# Reshaping a nanobody against a tick carboxypeptidase inhibitor

The binder, a nanobody, covers a surface of the carboxypeptidase inhibitor from Rhipicephalus bursa where strands, short helices and loops present a mix of hydrophobic side chains, charged groups and glycines. All structures and binding effects described here are computed, and none is measured.

Target sequence: NECVSKGFGCLPQSDCPQEARLSYGGCSTVCCDLSKLTGCKGKGGECNPLDRQCKELQAESASCGKGQKCCVWLH

Starting nanobody: EVQLVESGGGLVQPGGSLTLSCAASGFPFSLWNMAWYRQAPGKKRELVAGVAIVGVTLYMDSVKGRFTISRDNAKNSVYLQMNSLRAEDTAVYYCAAAFSISSSLAYWGQGTLVTVSS

Predicted starting complex, target first:
């Protein structure tokens, strides 16, 4: 889609602050400028349940809140 | 237009080494996780190694200690150094860019063939 073709990403609205949102099309969610994200997603990770087997980015897991950890790659 | 172009594949004897390169263009490379996948005949494509935007790496167990992934954001490139190659490493190797680990929206190269045979 257009958003991904421009090198940005489709994220749920709850994960993309309004100042990072872009008008490029193709997302069922919102097109997001990754360079404006902080915490786990800003470091290329995704918040997952604590029992998920993954490569954890421990320094960013606190940004995921209780019960979650920051995963870069799933096993 | 997004492009991932792999190079460096070829025929090599067991115990030998190869360096795969992937040149990327058309997207903000430094903001994407990069990876190498491989697919041997009759098998599913599998993750070999990944390098996140902050430099954190991951390797499948069978390649740890033999393969090294690296990236050079100034050259928009990712590399896979393959040492101590074995016959089971024979596969088509694909460079990939992923936005997140759960994203179905990833960019893929066309692949480069590595054959390990005496």
């Amino acid at each position: 889609n257009e958003c991904v073709s421009k090198g940005f990403g489709c994220l749920p609205q709850s994960d993309c602050p309004q100042e990072a949102r872009l008008s490029y099309g193709g997302c069922s969610t919102v097109c997001c400028d990754l360079s404006k994200l902080t915490g786990c997603k800003g470091k290329g990770g995704e918040c997952n349940p604590l029992d998920r087997q993954c490569k954890e980015l421990q320094a960013e897991s606190a940004s995921c809140g209780k019960g979650q950890k920051c995963c870069v790659w799933l096993h | 237009e997004v492009q991932l172009v792999e190079s460096g594949g070829g025929l090599v004897q067991p115990g030998g080494s190869l360096t795969l390169s992937c040149a990327a263009s058309g997207f903000p490379f430094s903001l994407w996780n990069m990876a190498w996948y491989r697919q041997a005949p009759g098998k599913k494509r599998e993750l070999v190694a990944g390098v996140a935007i902050v430099g954190v790496t991951l390797y499948m167990d069978s390649v740890k200690g033999r393969f090294t992934i690296s990236r050079d954001n100034a050259k928009n490139s990712v590399y896979l150094q393959m040492n101590s190659l074995r016959a089971e490493d024979t596969a088509v190797y694909y460079c990939a860019a992923a936005f997140s680990i759960s994203s179905s929206l990833a960019y893929w190269g066309q692949g480069t063939l590595v054959t390990v045979s005496s």

Numbering is sequential along each chain and follows no antibody scheme. Residues belong to the binder unless marked as the target's.

## Round 1: N33 to L, M34 to L, T57 to Y

Changing N to L at position 33, M to L at position 34 and T to Y at position 57 makes predicted binding weaker. In CDR1, N33 hydrogen-bonds to the backbone of target G44 and rests against target W73, while M34 and T57 only graze the surface. A leucine side chain cannot make that bond, a plausible cost, but the variant has no reliable pose. The starting design remains the current lead.

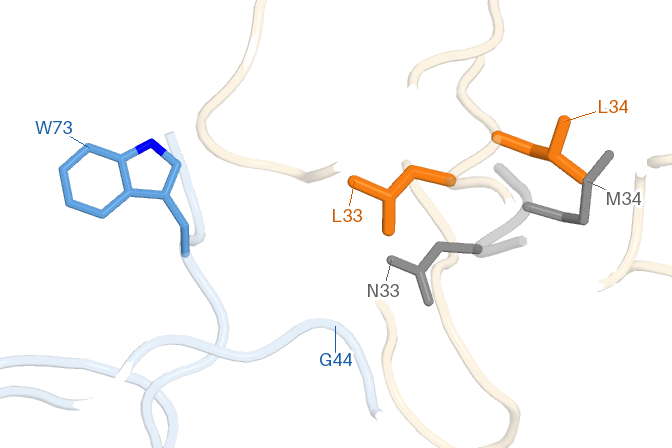
N33 to L and M34 to L near target G44 and W73, with old side chains gray, new ones orange and target residues blue. The close-ups each come from a single predicted structure, whose polar contacts are dashed; a bond that most other predictions lack is treated as absent in the text.

## Round 2: I101 to W

Replacing I with W at position 101 leaves the modelled stability of the complex about unchanged. In CDR3, I101 lies along the target strand from C71 to L74. The tryptophan variant cannot be placed with confidence, so contacts do not explain the tie. I101 stays.

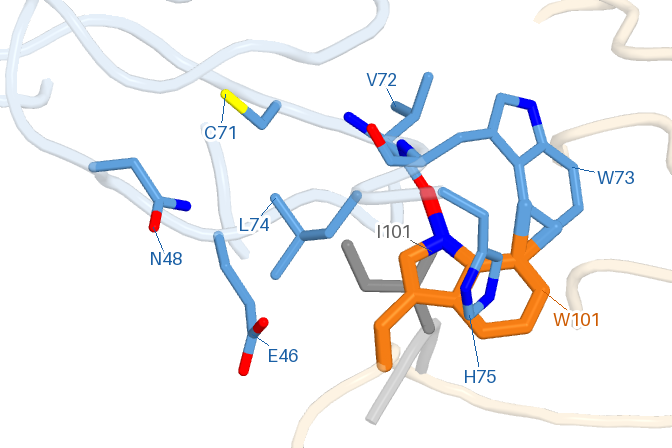
I101 to W beside target E46, N48 and C71 to H75.

## Round 3: L31 to F

The L to F change at position 31 slightly helps predicted binding. This CDR1 side chain shifts from target S35 to target L34, probably a better partner for a hydrophobic ring. Nearby, P28 trades target G7 for target G9 and L34. The variant becomes the current lead.

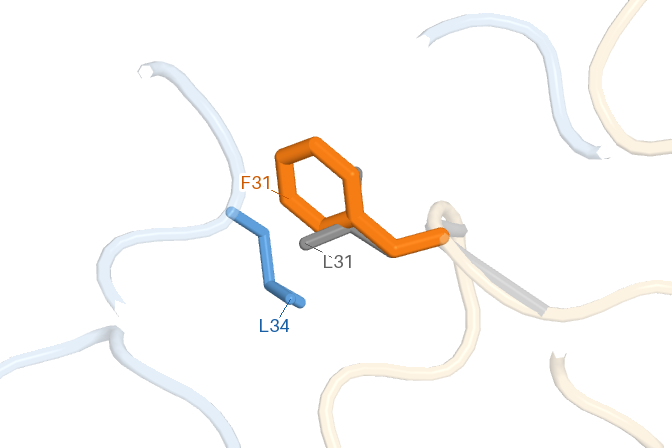
L31 to F beside target L34, with the old binder laid onto the new pose.

## Round 4: I53 to T, L58 to D, I101 to P

For I to T at position 53, L to D at position 58 and I to P at position 101, the predicted effect on binding is favorable. In CDR2, T53 exchanges nonpolar contact for a hydrogen bond to the backbone of target K43. D58 keeps target W73, hydrogen-bonds to target H75 and reaches target K55, whose charge may suit it. P101 leaves target C71 and W73 for target G45 and E46. All three carry forward, their separate contributions unknown.

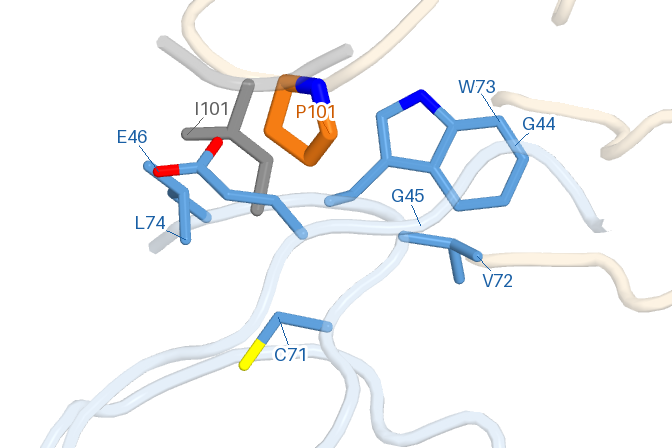
I101 to P among target G44 to E46 and C71 to L74.

## Round 5: S100 to T

Changing S to T at position 100 makes predicted binding essentially no different. Serine only brushes the target. Threonine settles against target G45, but P101 loses that same contact, which may cancel the gain. The current lead stands.

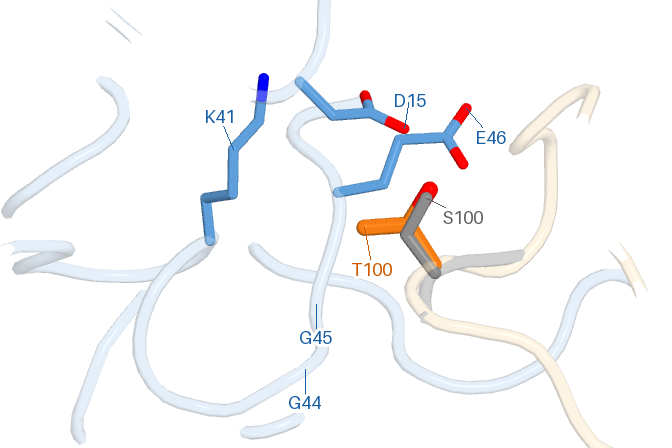
S100 to T near target D15, K41 and G44 to E46.

## Round 6: N33 to S, V51 to L, S102 to N

Together, N to S at position 33, V to L at position 51 and S to N at position 102 destabilize the modelled complex. V51 is marginal to the interface, but N33 hydrogen-bonds to target G44, and S102 to target E46 through both backbone and side chain. Altered side-chain lengths could spoil these bonds, though no dependable pose confirms it. The set is dropped.

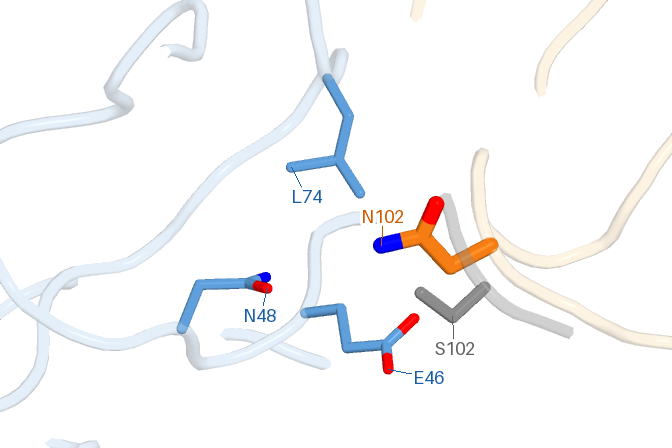
S102 to N near target E46, N48 and L74.

## Round 7: L105 to N

The L to N change at position 105 is roughly neutral for predicted binding. Either side chain sits against target P12, suggesting that this CDR3 contact does not require a hydrophobic residue. L105 stays.

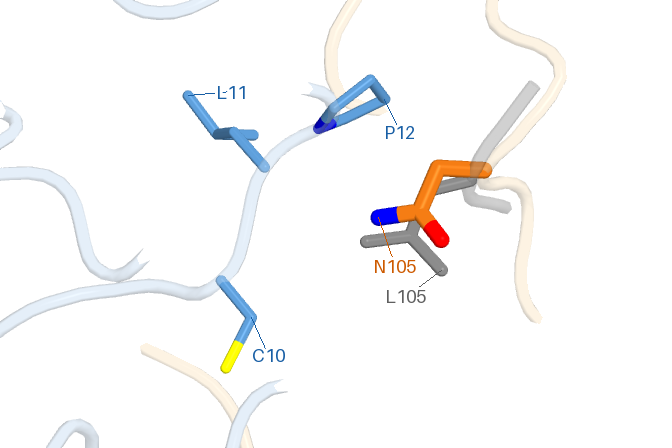
L105 to N beside target C10, L11 and P12.

## Round 8: F31 to W, A52 to V, T57 to Q

For F to W at position 31, A to V at position 52 and T to Q at position 57, the computed effect on binding is unfavorable. W31 adds target S35 to L34, V52 adds target W73 to V72, and Q57 stays peripheral. These added contacts do not explain the decline. None of the replacements is kept.

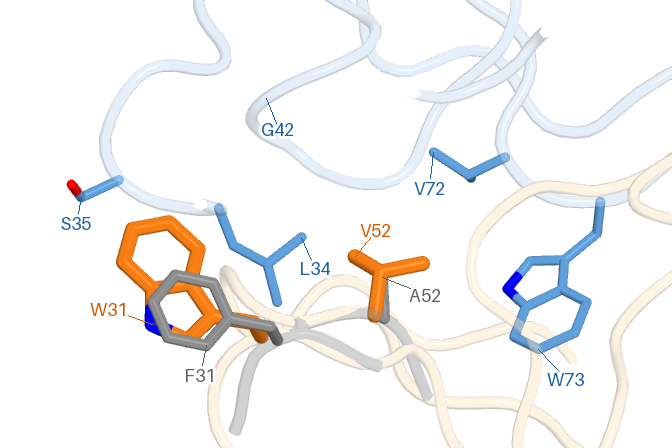
F31 to W and A52 to V near target L34, S35, V72 and W73.

## Round 9: W32 to D, F99 to G

Changing W to D at position 32 and F to G at position 99 makes predicted binding weaker. Both rings lie against target L11, and F99 also covers target L34, L37 and K41. D32 finds no lasting partner and G99 merely skims target G44, probably leaving this largely hydrophobic patch exposed. The current lead stands.

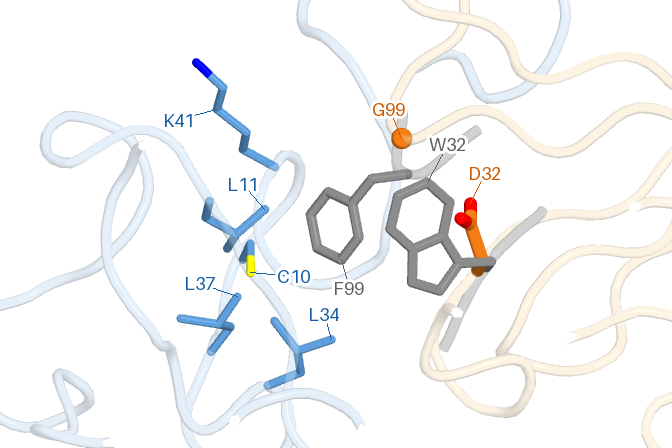
F99 to G and W32 to D near target L11, L34, L37 and K41.

## Round 10: F99 to Y

Replacing F with Y at position 99 stabilizes the modelled complex. The ring keeps target L11, L37 and K41, trades target L34 for G44, and gains a hydrogen bond to the backbone of target K41. The hydroxyl likely adds a polar anchor while the ring still covers the patch. Y99 joins the current lead.

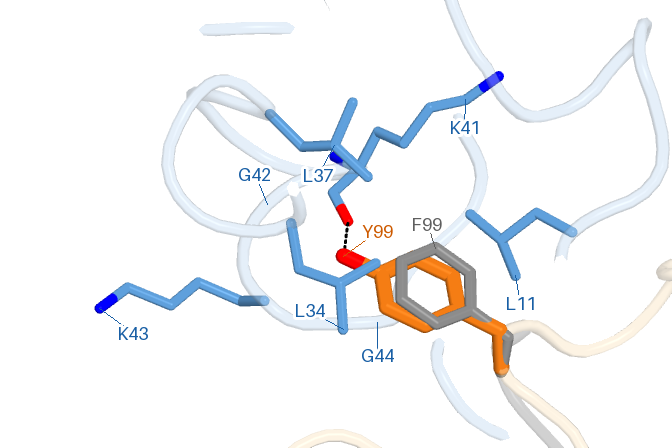
F99 to Y among target L11, L34, L37 and K41 to G44.

## Round 11: W32 to Q

The W to Q change at position 32 hurts predicted binding. Tryptophan spans target L11 and L34, whereas glutamine holds no consistent contact. A flexible polar side chain seems a poor substitute for a broad ring against leucines. W32 stays.

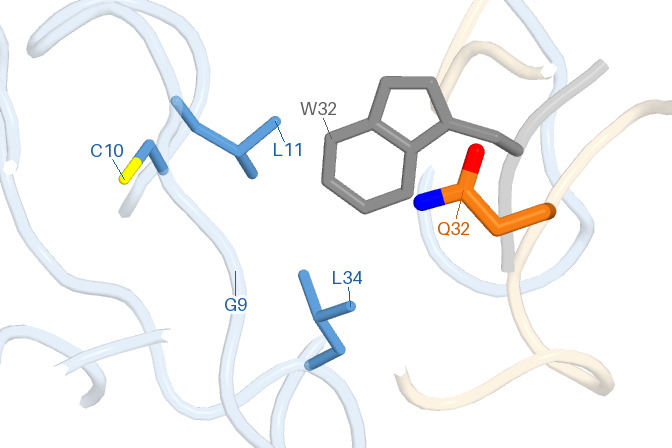
W32 to Q beside target G9 to L11 and L34.

## Round 12: W32 to T

For W to T at position 32, the predicted effect on binding is unfavorable. Threonine also loses target L11 and L34, and Y99 slides from target L37 to L34. Like aspartate and glutamine, it probably offers too little nonpolar surface. The replacement is dropped.

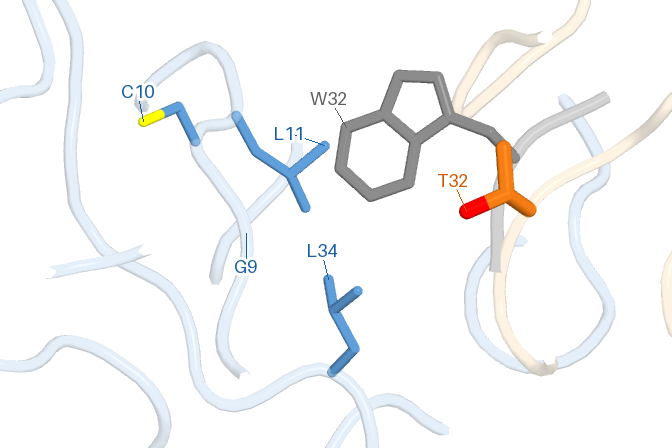
W32 to T beside target G9 to L11 and L34.

## Round 13: P28 to S, V54 to A, P101 to L

Changing P to S at position 28, V to A at position 54 and P to L at position 101 makes predicted binding weaker. S28 gives up target G9 and L34 for a hydrogen bond to the backbone of target G7. A54 loses target K43, and L101 loses target G45, E46 and L74 while gaining W73. Poorer packing or looser loops could each contribute. The current lead stands.

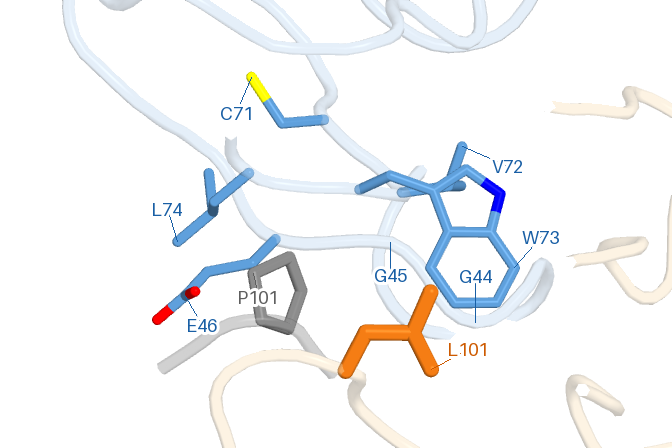
P101 to L among target G44 to E46 and C71 to L74.

## Round 14: G50 to Y

Replacing G with Y at position 50 greatly destabilizes the modelled complex. This CDR2 glycine sits just within reach of target W73, and there may be no room for a ring. With no trustworthy pose, crowding remains an inference. G50 stays.

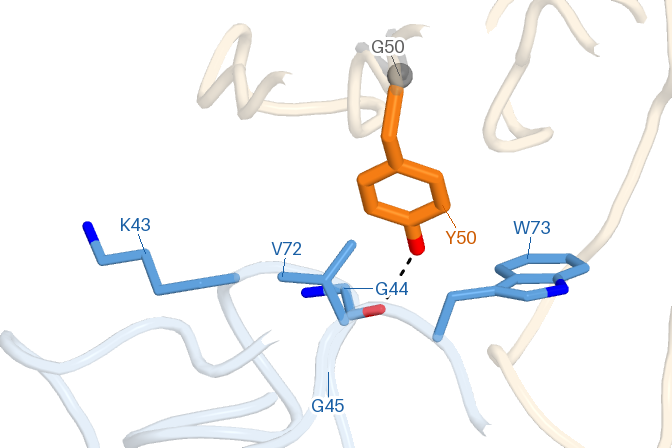
G50 to Y near target K43 to G45, V72 and W73, with the old binder laid onto the new pose.

## Round 15: F31 to Y, M34 to I, T57 to Y

The combination of F to Y at position 31, M to I at position 34 and T to Y at position 57 is about neutral for predicted binding. Y31 keeps target L34, I34 remains marginal, and the Y57 backbone hydrogen-bonds to target K55. N33 and A35 lose their hold on target W73, perhaps offsetting that bond. The set is not kept.

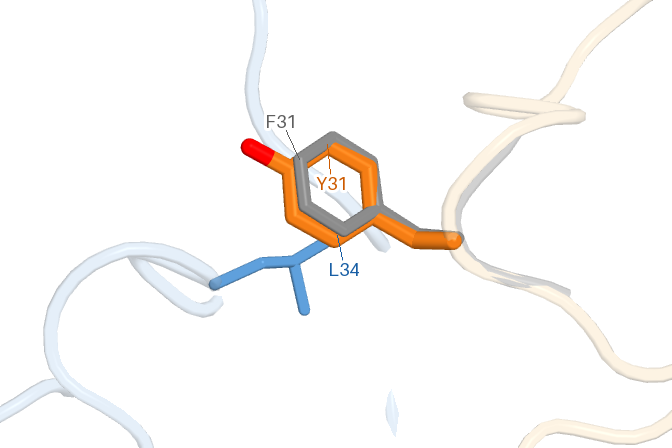
F31 to Y beside target L34.

## Round 16: A52 to S, S100 to T

For A to S at position 52 and S to T at position 100, the computed effect on binding is favorable. Their own contacts hardly change: S52 still meets target V72, and T100 only skims the surface. Nearby, V56 gains target V72 and a backbone hydrogen bond to target W73, while T53 swaps its bond to target K43 for packing. CDR2 may be seated better, but although T100 alone is neutral in round 5, nothing isolates S52. Both carry forward.

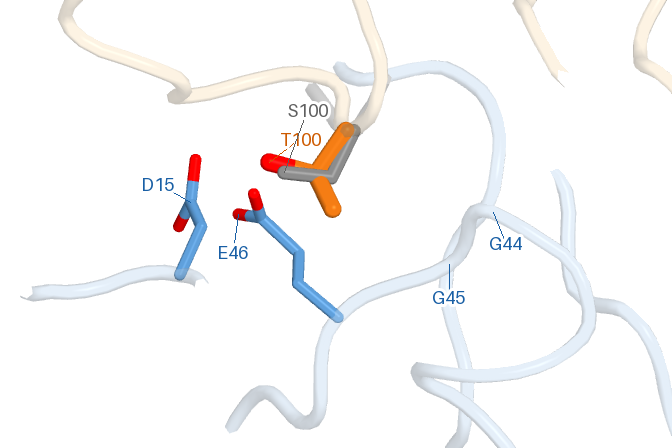
S100 to T near target D15 and G44 to E46.

## Round 17: F31 to T, D58 to M

Changing F to T at position 31 and D to M at position 58 makes predicted binding far weaker. T31 loses target L34. M58 keeps target W73 but loses target K55 and the hydrogen bond to target H75. Weakening two separate patches at once may explain the size of the drop. Neither replacement is kept.

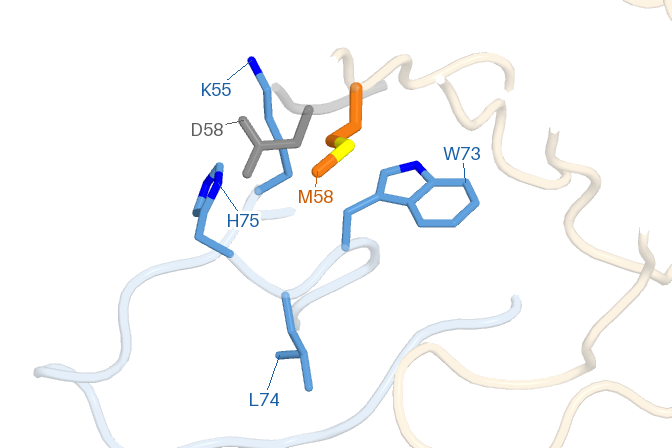
D58 to M near target K55 and W73 to H75.

## The resulting design

The round 16 variant is the best overall, with predicted binding far better than the start and a moderately confident interface. It carries the replacements F31, S52, T53, D58, Y99, T100 and P101.

Final sequence: EVQLVESGGGLVQPGGSLTLSCAASGFPFSFWNMAWYRQAPGKKRELVAGVSTVGVTDYMDSVKGRFTISRDNAKNSVYLQMNSLRAEDTAVYYCAAAYTPSSSLAYWGQGTLVTVSS

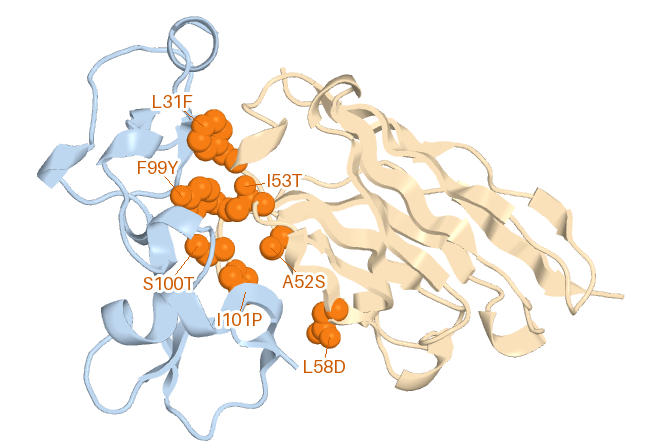
The final complex, with the target pale blue, the binder pale orange and side chains that differ from the start as orange spheres.

## What this target wants from a binder

The predictions favor aromatic rings over target L11, L34 and L37. Single replacements support W32, Y99 with its bond to the backbone of target K41 and, more modestly, F31.

Around the target's C-terminal strand, they favor compact residues such as G50, S52 and P101, with D58 facing target K55 and H75. They also favor keeping P28 and V54 for packing, and N33 and S102 for hydrogen bonds to target G44 and E46. Apart from G50, these preferences rest on grouped replacements and are less certain.

Position 105 appears tolerant. The predictions argue against smaller polar residues at position 32 and a bulky ring at 50, and more tentatively against removing the rings at 31 and 99 or the polar group at 58.